# Matching an antibody to a surface of mixed charge

How does a binder grip a surface where acidic side chains lie close to arginines, with exposed backbone and a few hydrophobic groups among them? Burying polar groups strips away their water, so they need suitable partners in return. That is the problem an antibody Fv faces on this phiSA1p31-related protein from Streptomyces. All structures and binding effects here come from computation, not experiment.

Target: MAEVTKQEREVTVTETRYTLDLSAEEFEFLKGLVGDTPASAADHASSRLWEAMKSPAQAPAAPGPNAYVYKDVVYDLSAEYLDSSSDTWKFTGAFEADGMPLMSWTGASVTDTTYRDRTLSDVLAMYGGHLTKRS

Starting Fv: VH: EVQLQESGPGLAKPSQTLSLTCSVTGSSITSNDWNWIRKFPGNKLEYMGYIARSGSTNYNPSLKSQISITRDTSKNHYYLQLNSVTTEDTATYYCARSEKPDIFFDVWGTGTTVTVSS VL: DIVLTQSPASLPVSLGQRATISCRASKSLSRSGKSFLHWYQQKPGQPPKPLIYLASNLASGVPARFSGSGSGTDFTLNIHPVEEEDAATYYCQHDYSAPITFGGGTKLEIK

In silico complex, binder last:
């Protein structure tokens, strides 16, 4: 049984998007209609729909229990990371009140005089904007 | 003994690019982080950014569109370039050394004053 | 941005007395038993000189008459006894978060 609902999501300035919730039978029917539409220079939307519908995007796998997403990057909270100077940072297991994870410059315990912890956002803002997962 | 010495034009005109040099002796610039700080008339200090021992740079977001920090490891110099200056960029410019895990400036240059005026 | 407010702006003090300089932050600078607050001394015509890092640790070569204390938002620099060469402007600075900022300075004057 077909059901079409409209959902709006603000995407950057002023773009409206729609989501269709279709059964497999409804999807194959619509895909057939889109594929049968003659291509023309003025009808690029039908071609884009056809390409997307031929190979529907698979939902991304749920992040693991040790994942944290920040500015579209997935961080592994169990991994070590290198800053732009190749210095090592690791997650401490602690978080700020807003949920931002804390990292430490490695080689120090909390009782060490060289121990420093900083939020992930501050490590990025202070040390080159990029962290590379250590292999 | 590590010493830092700034040099620059003394005077600049609005809209020009300001270029400063920090000459480092007594240490290799590949061993620490190397910073620029400026002091405005009225004694307000502003952190500008650094070049790391690796050559990577990091800038104060307030200056990101204007600032460039580079180095010449063979001369053991590092440089500040500030584009499209205005009279508000009149300041004494300092180079300074820091070392992780702190952003704490343990050696400073003597400073060079730049006046931006028509 | 974290604002550092120093007081007083000008501090006259007699030789041999105690000078106490305050730095107050708009947000706590302390985490995991460390306070990300540093102090510098600047004499006229000279570059700033490091005095204290992490609120209370003396930088290399700094006399024991300088001390720092405080945590959270309230920090102090003490000079006791004050000597002639201590006439200078003192700045606090934090590196708790980006961007790092400085206090407005306190000018110590010998009466």
């Amino acid at each position: 049984m077909a059901e079409v609902t409209k959902q709006e999501r603000e995407v950057t300035v002023t773009e409206t998007r729609y989501t269709l919730d279709l059964s497999a039978e409804e999807f194959e029917f619509l895909k057939g209609l889109v594929g049968d539409t003659p291509a023309s220079a003025a009808d690029h939307a039908s071609s884009r729909l056809w390409e997307a519908m031929k190979s529907p995007a698979q939902a991304p796998a749920a992040p693991g229990p040790n994942a944290y997403v920040y500015k579209d990057v997935v961080y592994d909270l169990s991994a070590e990371y290198l800053d732009s100077s190749s210095d090592t940072w690791k997650f401490t297991g602690a978080f700020e009140a807003d949920g931002m994870p804390l990292m430490s410059w490695t080689g120090a315990s909390v009782t060490d005089t060289t121990y420093r912890d900083r939020t992930l956002s501050d490590v990025l803002a202070m040390y080159g904007g990029h962290l590379t997962k250590r292999s | 003994e590590v010493q830092l010495q700034e040099s620059g034009p003394g005077l600049a005109k609005p809209s020009q690019t300001l270029s400063l040099t920090c000459s480092v002796t007594g240490s290799s610039i590949t061993s620490n982080d190397w910073n620029w700080i400026r002091k405005f008339p009225g004694n307000k200090l502003e952190y500008m950014g650094y070049i790391a021992r690796s050559g990577s740079t990091n800038y104060n977001p307030s200056l990101k569109s204007q600032i460039s920090i580079t180095r010449d490891t063979s001369k053991n110099h590092y440089y500040l370039q500030l584009n499209s200056v205005t009279t508000e960029d009149t300041a004494t410019y300092y180079c300074a050394r820091s070392e992780k895990p702190d952003i704490f400036f343990d050696v400073w240059g003597t400073g060079t004053t730049v006046t931006v005026s028509s | 941005d974290i604002v550092l407010t120093q007081s007083p702006a000008s501090l006259p003090v007699s030789l041999g007395q105690r000078a106490t300089i305050s730095c107050r932050a708009s947000k706590s600078l302390s985490r995991s038993g460390k306070s990300f607050l540093h102090w510098y001394q600047q004499k006229p015509g000279q570059p700033p000189k490091p005095l204290i890092y992490l609120a209370s640790n003396l930088a290399s070569g700094v006399p024991a008459r300088f001390s720092g204390s405080g945590s959270g938002t309230d920090f102090t620099l003490n000079i006791h006894p004050v000597e002639e060469e201590d006439a200078a402007t003192y700045y606090c600075q934090h590196d708790y978060s980006a961007p790092i900022t400085f206090g407005g300075g306190t000018k110590l004057e010998i009466k």

Numbering is sequential along each chain. Binder residues carry the prefix VH or VL, and all others belong to the target. Each round modifies the baseline, the best design so far.

## VH K100G + VL Y96F + VL I100V

VH K100 forms salt bridges with D83 and D87 and lies against W105 and Y127. VL Y96 and VL I100 only graze the target. What happens when all three shrink?

The variant ranks worse and is dropped. Glycine scarcely reaches D87, and the VL replacements add no contact. The lost salt bridges are the likeliest cause, though no replacement is tested alone.

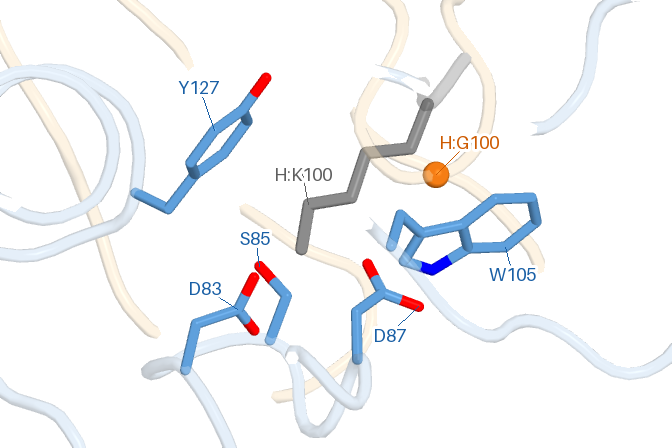
VH K100G near D83, D87, W105 and Y127, with the old side chain gray, the new orange and target residues blue. These views use one predicted model apiece and draw its polar contacts as dashes; some don't hold up in repeat predictions, and the text doesn't count them.

## VH Y50T + VL D95Q

VH Y50 hydrogen-bonds to the M126 backbone, and VL D95 pairs with R118. Can threonine and glutamine stand in?

The modelled interaction gets far weaker, with no reliable binding geometry, so the baseline stays. Threonine may be too short, and neutral glutamine cannot form a salt bridge.

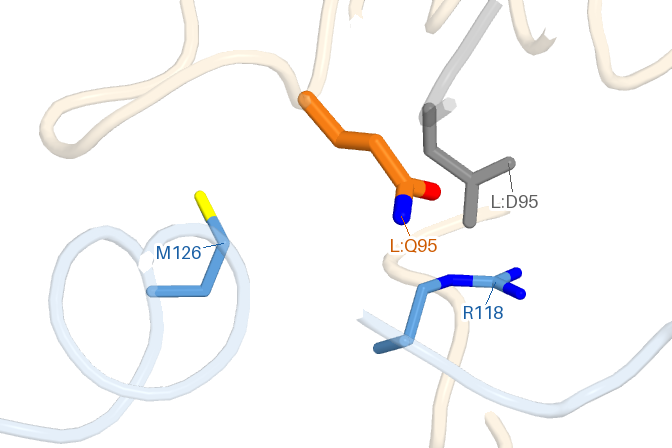
VL D95Q near R118 and M126.

## VL R31G + VL D95Y

VL R31 pairs with E96, rests on L102 and D117, and bonds to the D117 backbone. VL D95 holds R118. How do glycine and tyrosine compare?

They underperform badly in silico and are discarded. No trustworthy complex emerges, plausibly because both charge pairings disappear.

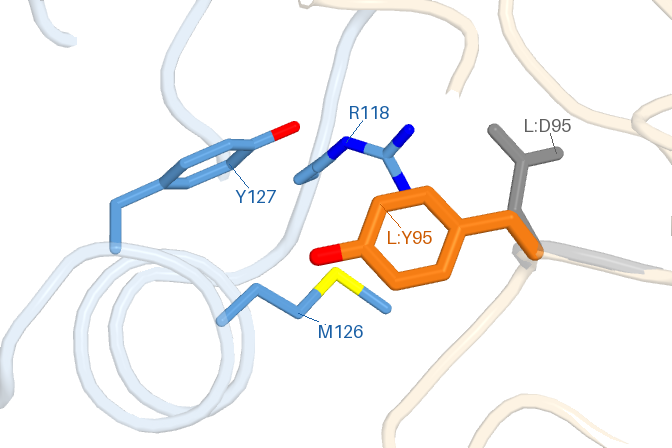
VL D95Y overlaid on the baseline pose, near R118, M126 and Y127.

## VH P101D + VH D102W

VH P101 sits against W105 and R116, while VH D102 forms a salt bridge with R116. What if the acid moves back one position and tryptophan takes its place?

This is predicted to be very harmful and is not kept. The binding mode becomes uncertain. Proline may shape the loop so that the neighboring acid meets R116.

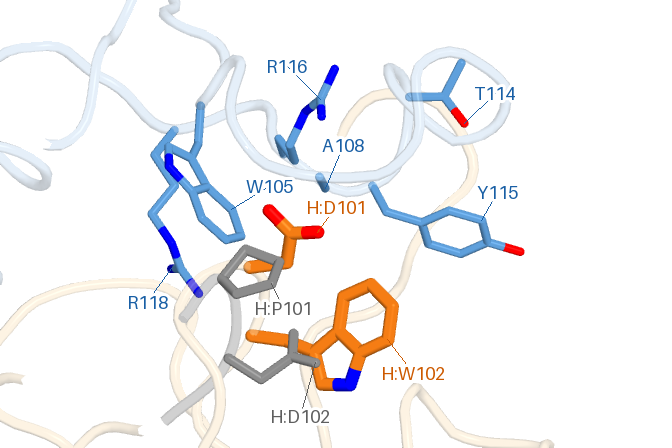
VH P101D + VH D102W near W105, R116 and R118.

## VH S56R + VL Y96F

VH S56 bonds to the S84 backbone, and VL Y96 makes only glancing contacts. What do arginine and phenylalanine change?

The pair is predicted to be harmless but no better, leaving the baseline in place. Arginine still touches S84 and bonds to the G128 backbone instead, perhaps an even trade.

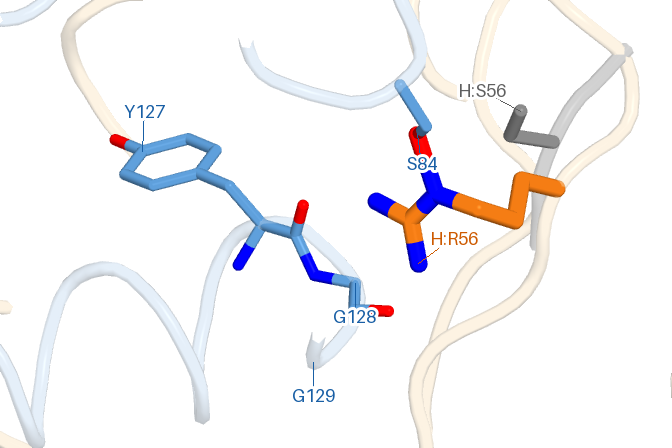
VH S56R near S84, Y127 and G128.

## VH S56Q + VL R31Y

VH S56 contacts S84, and VL R31 spans E96, L102 and D117. Do glutamine and tyrosine suit these spots?

The design ranks far worse and is set aside. It cannot be placed reliably on the target. Since VH S56 has already tolerated a change, suspicion falls on losing the arginine.

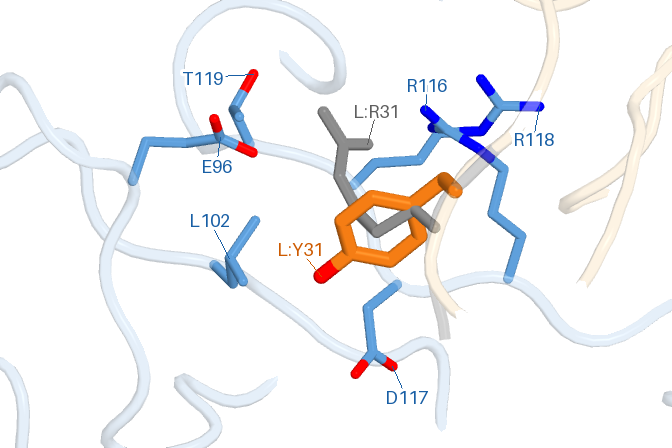
VL R31Y near E96, L102 and D117.

## VL S32G + VL D95S

VL S32 hydrogen-bonds to D117, and VL D95 balances R118. What follows from shortening both?

A much weaker modelled interaction follows, without a dependable structure, and the baseline holds. Glutamine, tyrosine and serine at VL 95 all accompany large losses, suggesting that the charge matters, although each comes with another replacement.

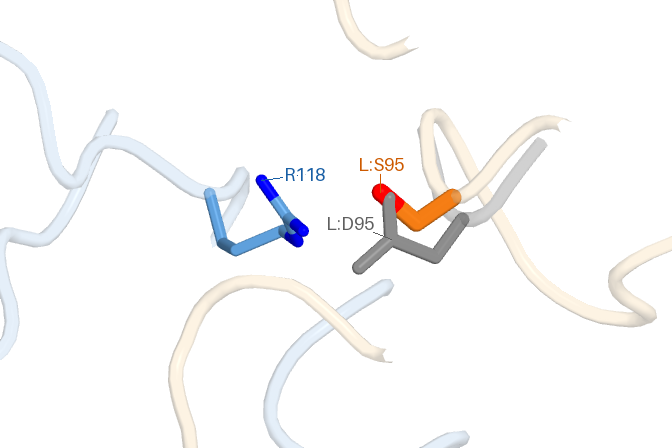
VL D95S beside R118.

## VH K100V + VL R31Y + VL L54E

VH K100 pairs with D83 and D87, VL R31 pairs with E96, and VL L54 leans on R116. How does removing both bases while offering R116 an acid play out?

The variant greatly underperforms in silico and is rejected. Its placement is unresolved, but any attraction to R116 probably cannot repay the lost salt bridges.

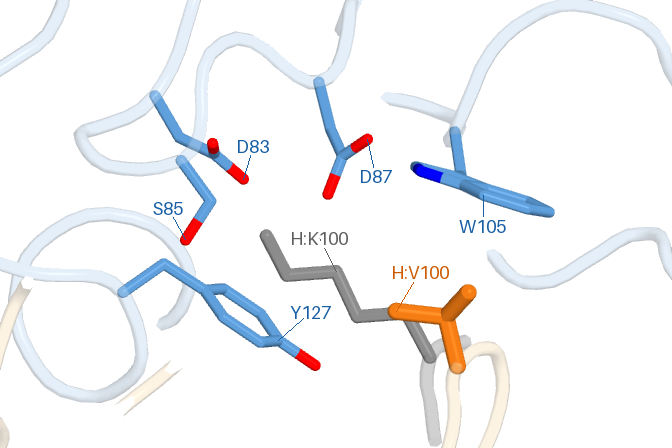
VH K100V overlaid on the baseline pose, near D83, D87 and W105.

## VH A52N + VL Y96F

VH A52 just brushes S85, while VL Y96 skims E96, R118, D122 and M126. What comes of adding an amide and removing a hydroxyl?

The pair ranks better and becomes the baseline. VH N52 hydrogen-bonds to S84 and S85, and VH R53 gains a bond to the S85 backbone, though VH S56 loses its bond to S84. VL F96 remains marginal. Because VL Y96F also appears in rounds without a gain, asparagine is the likelier contributor, but it is never tested alone.

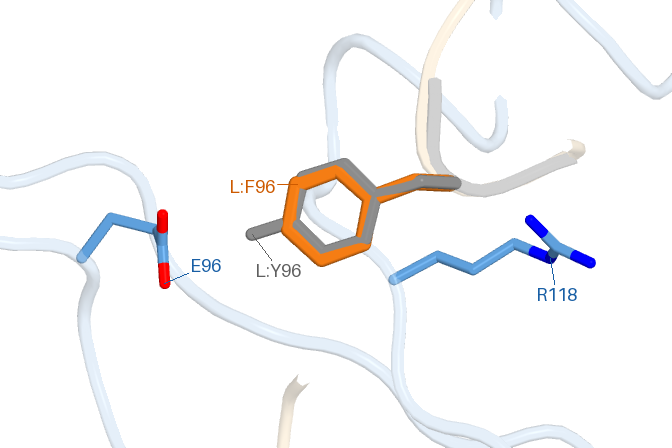
VL Y96F near E96 and R118.

## VH K100R + VL F36Y + VL A98G

VH K100 bridges D83 and D87, and VL F36 lies against R116 and R118. VL A98 touches M126 and bonds to D122 through its backbone. Do three conservative replacements matter?

The modelled interaction gets stronger, and all three enter the baseline. VH R100 keeps the salt bridges and adds a hydrogen bond to S85. VL Y36 bonds to the side chain and backbone of D117, which now also pairs with VL R31. VL G98 retains only faint contact. The richer polar network probably outweighs lost packing on M126, but the credit cannot be divided.

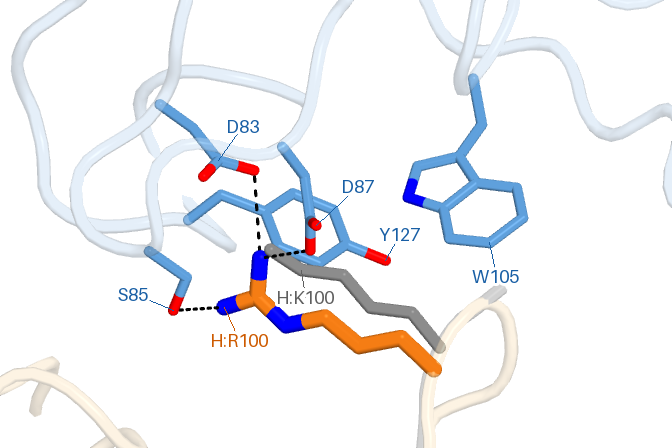
VH K100R near D83, S85, D87, W105 and Y127.

## VH D33N + VH T57S + VL G98F

VH D33 hardly reaches S85, VH T57 grazes G128, and VL G98 brushes D122 and M126. What does changing these fringe positions do?

The combination is predicted to be harmful and is dropped. VL F98 covers A125 and M126 and makes a backbone bond to D122. However, VH R100 loses its bond to S85 and VL R31 its salt bridge with D117, which may cost more than the packing returns.

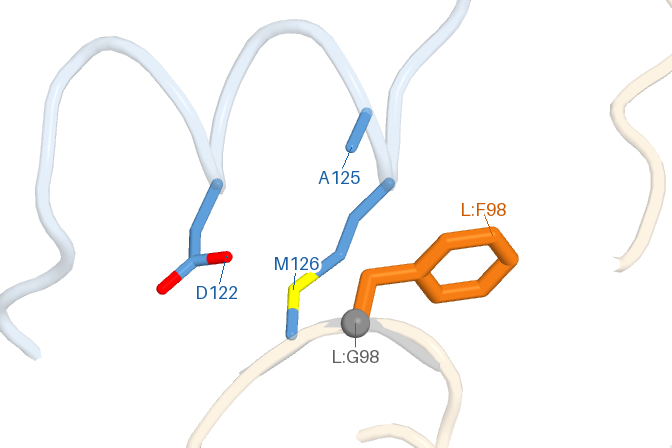
VL G98F near D122, A125 and M126, with the old binder overlaid on the new pose.

## VH N58V + VL R31N + VL K34L

VH N58 bonds to the A125 backbone, and VL R31 pairs with E96 and D117. VL K34 rests on Y115, near the like charge of R116. How does a less positive binder fare?

It ranks far worse and yields no credible complex, so the baseline stands. Lost polar contacts probably overwhelm any relief from repulsion.

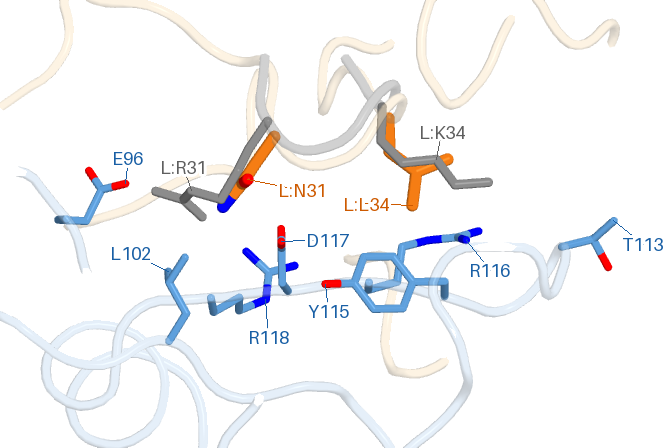
VL R31N + VL K34L overlaid on the baseline pose, near E96, Y115, R116 and D117.

## VL G98F + VL I100F

VL G98 and VL I100 both lie at the edge of contact with M126. What happens with an aromatic ring at each?

The variant underperforms in silico and is not retained. Both rings meet M126, but VH N58 loses its contact there and VL F96 its backbone bond to R118. The added bulk may displace useful neighbors.

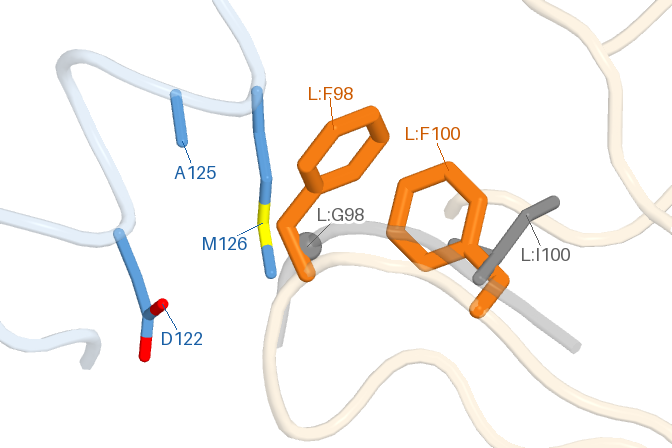
VL G98F + VL I100F near D122, A125 and M126.

## VH R53N + VL R31Q + VL G98I

VH R53 engages S85 and D87, VL R31 engages E96 and D117, and VL G98 skims M126. Can amides replace the arginines while isoleucine adds bulk?

The modelled interaction becomes far weaker, and the baseline is unchanged. No convincing arrangement is found, perhaps because amides cannot balance the target's acids.

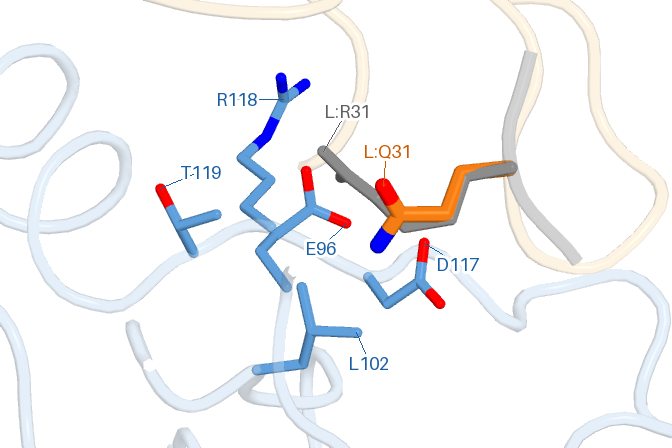
VL R31Q overlaid on the baseline pose, near E96, L102 and D117.

## VL S30T + VL K34Q

VL S30 has no lasting target contact, and VL K34 touches Y115 close to R116. What results from adding a methyl to one and neutralizing the other?

The pair ranks worse and is left out. VL Q34 bonds to the Y115 backbone, but the D117 side chain loses its salt bridge with VL R31 and its hydrogen bond with VL Y36. Either replacement may shift the loop.

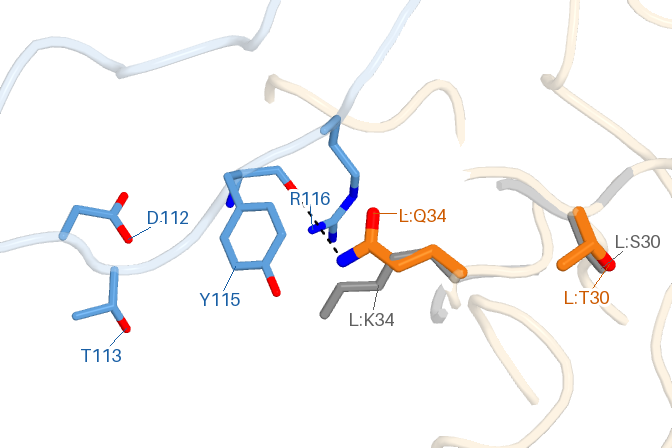
VL S30T + VL K34Q near D112, T113, Y115 and R116.

## What this target wants

The best design carries VH A52N + VH K100R + VL F36Y + VL Y96F + VL A98G. It far outperforms the start in silico, with a confidently predicted interface.

Final Fv: VH: EVQLQESGPGLAKPSQTLSLTCSVTGSSITSNDWNWIRKFPGNKLEYMGYINRSGSTNYNPSLKSQISITRDTSKNHYYLQLNSVTTEDTATYYCARSERPDIFFDVWGTGTTVTVSS VL: DIVLTQSPASLPVSLGQRATISCRASKSLSRSGKSYLHWYQQKPGQPPKPLIYLASNLASGVPARFSGSGSGTDFTLNIHPVEEEDAATYYCQHDFSGPITFGGGTKLEIK

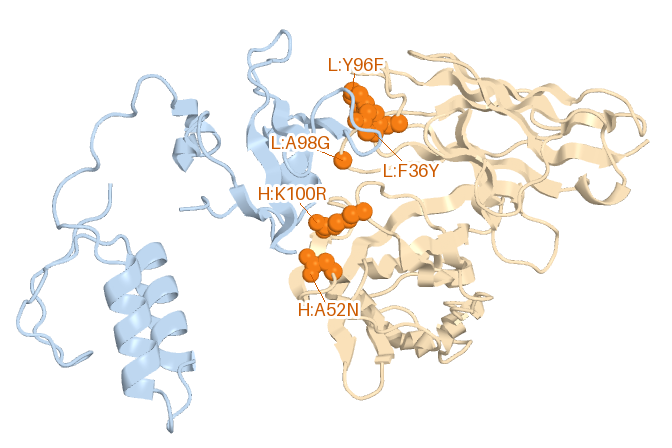
The final complex, with the target pale blue, the binder pale orange and the replaced side chains as orange spheres.

The predictions favor charge matched patch by patch: arginine at VH 100 for D83 and D87, at VH 53 for D87, and at VL 31 for E96 and D117, with aspartate at VH 102 for R116 and at VL 95 for R118. Around these, they favor hydrogen-bonding side chains, notably asparagine at VH 52 for S84 and S85, and serine at VL 32 and tyrosine at VL 36 for D117. VH P101 supplies packing against W105, while VH Y50 and VH N58 hold the backbone at M126 and A125.

Because the replacements come in groups, each preference is an inference. Together, the predictions argue against neutralizing paired charges, adding bulk at VL 98, and easing an apparent repulsion at the expense of the bonds around D117.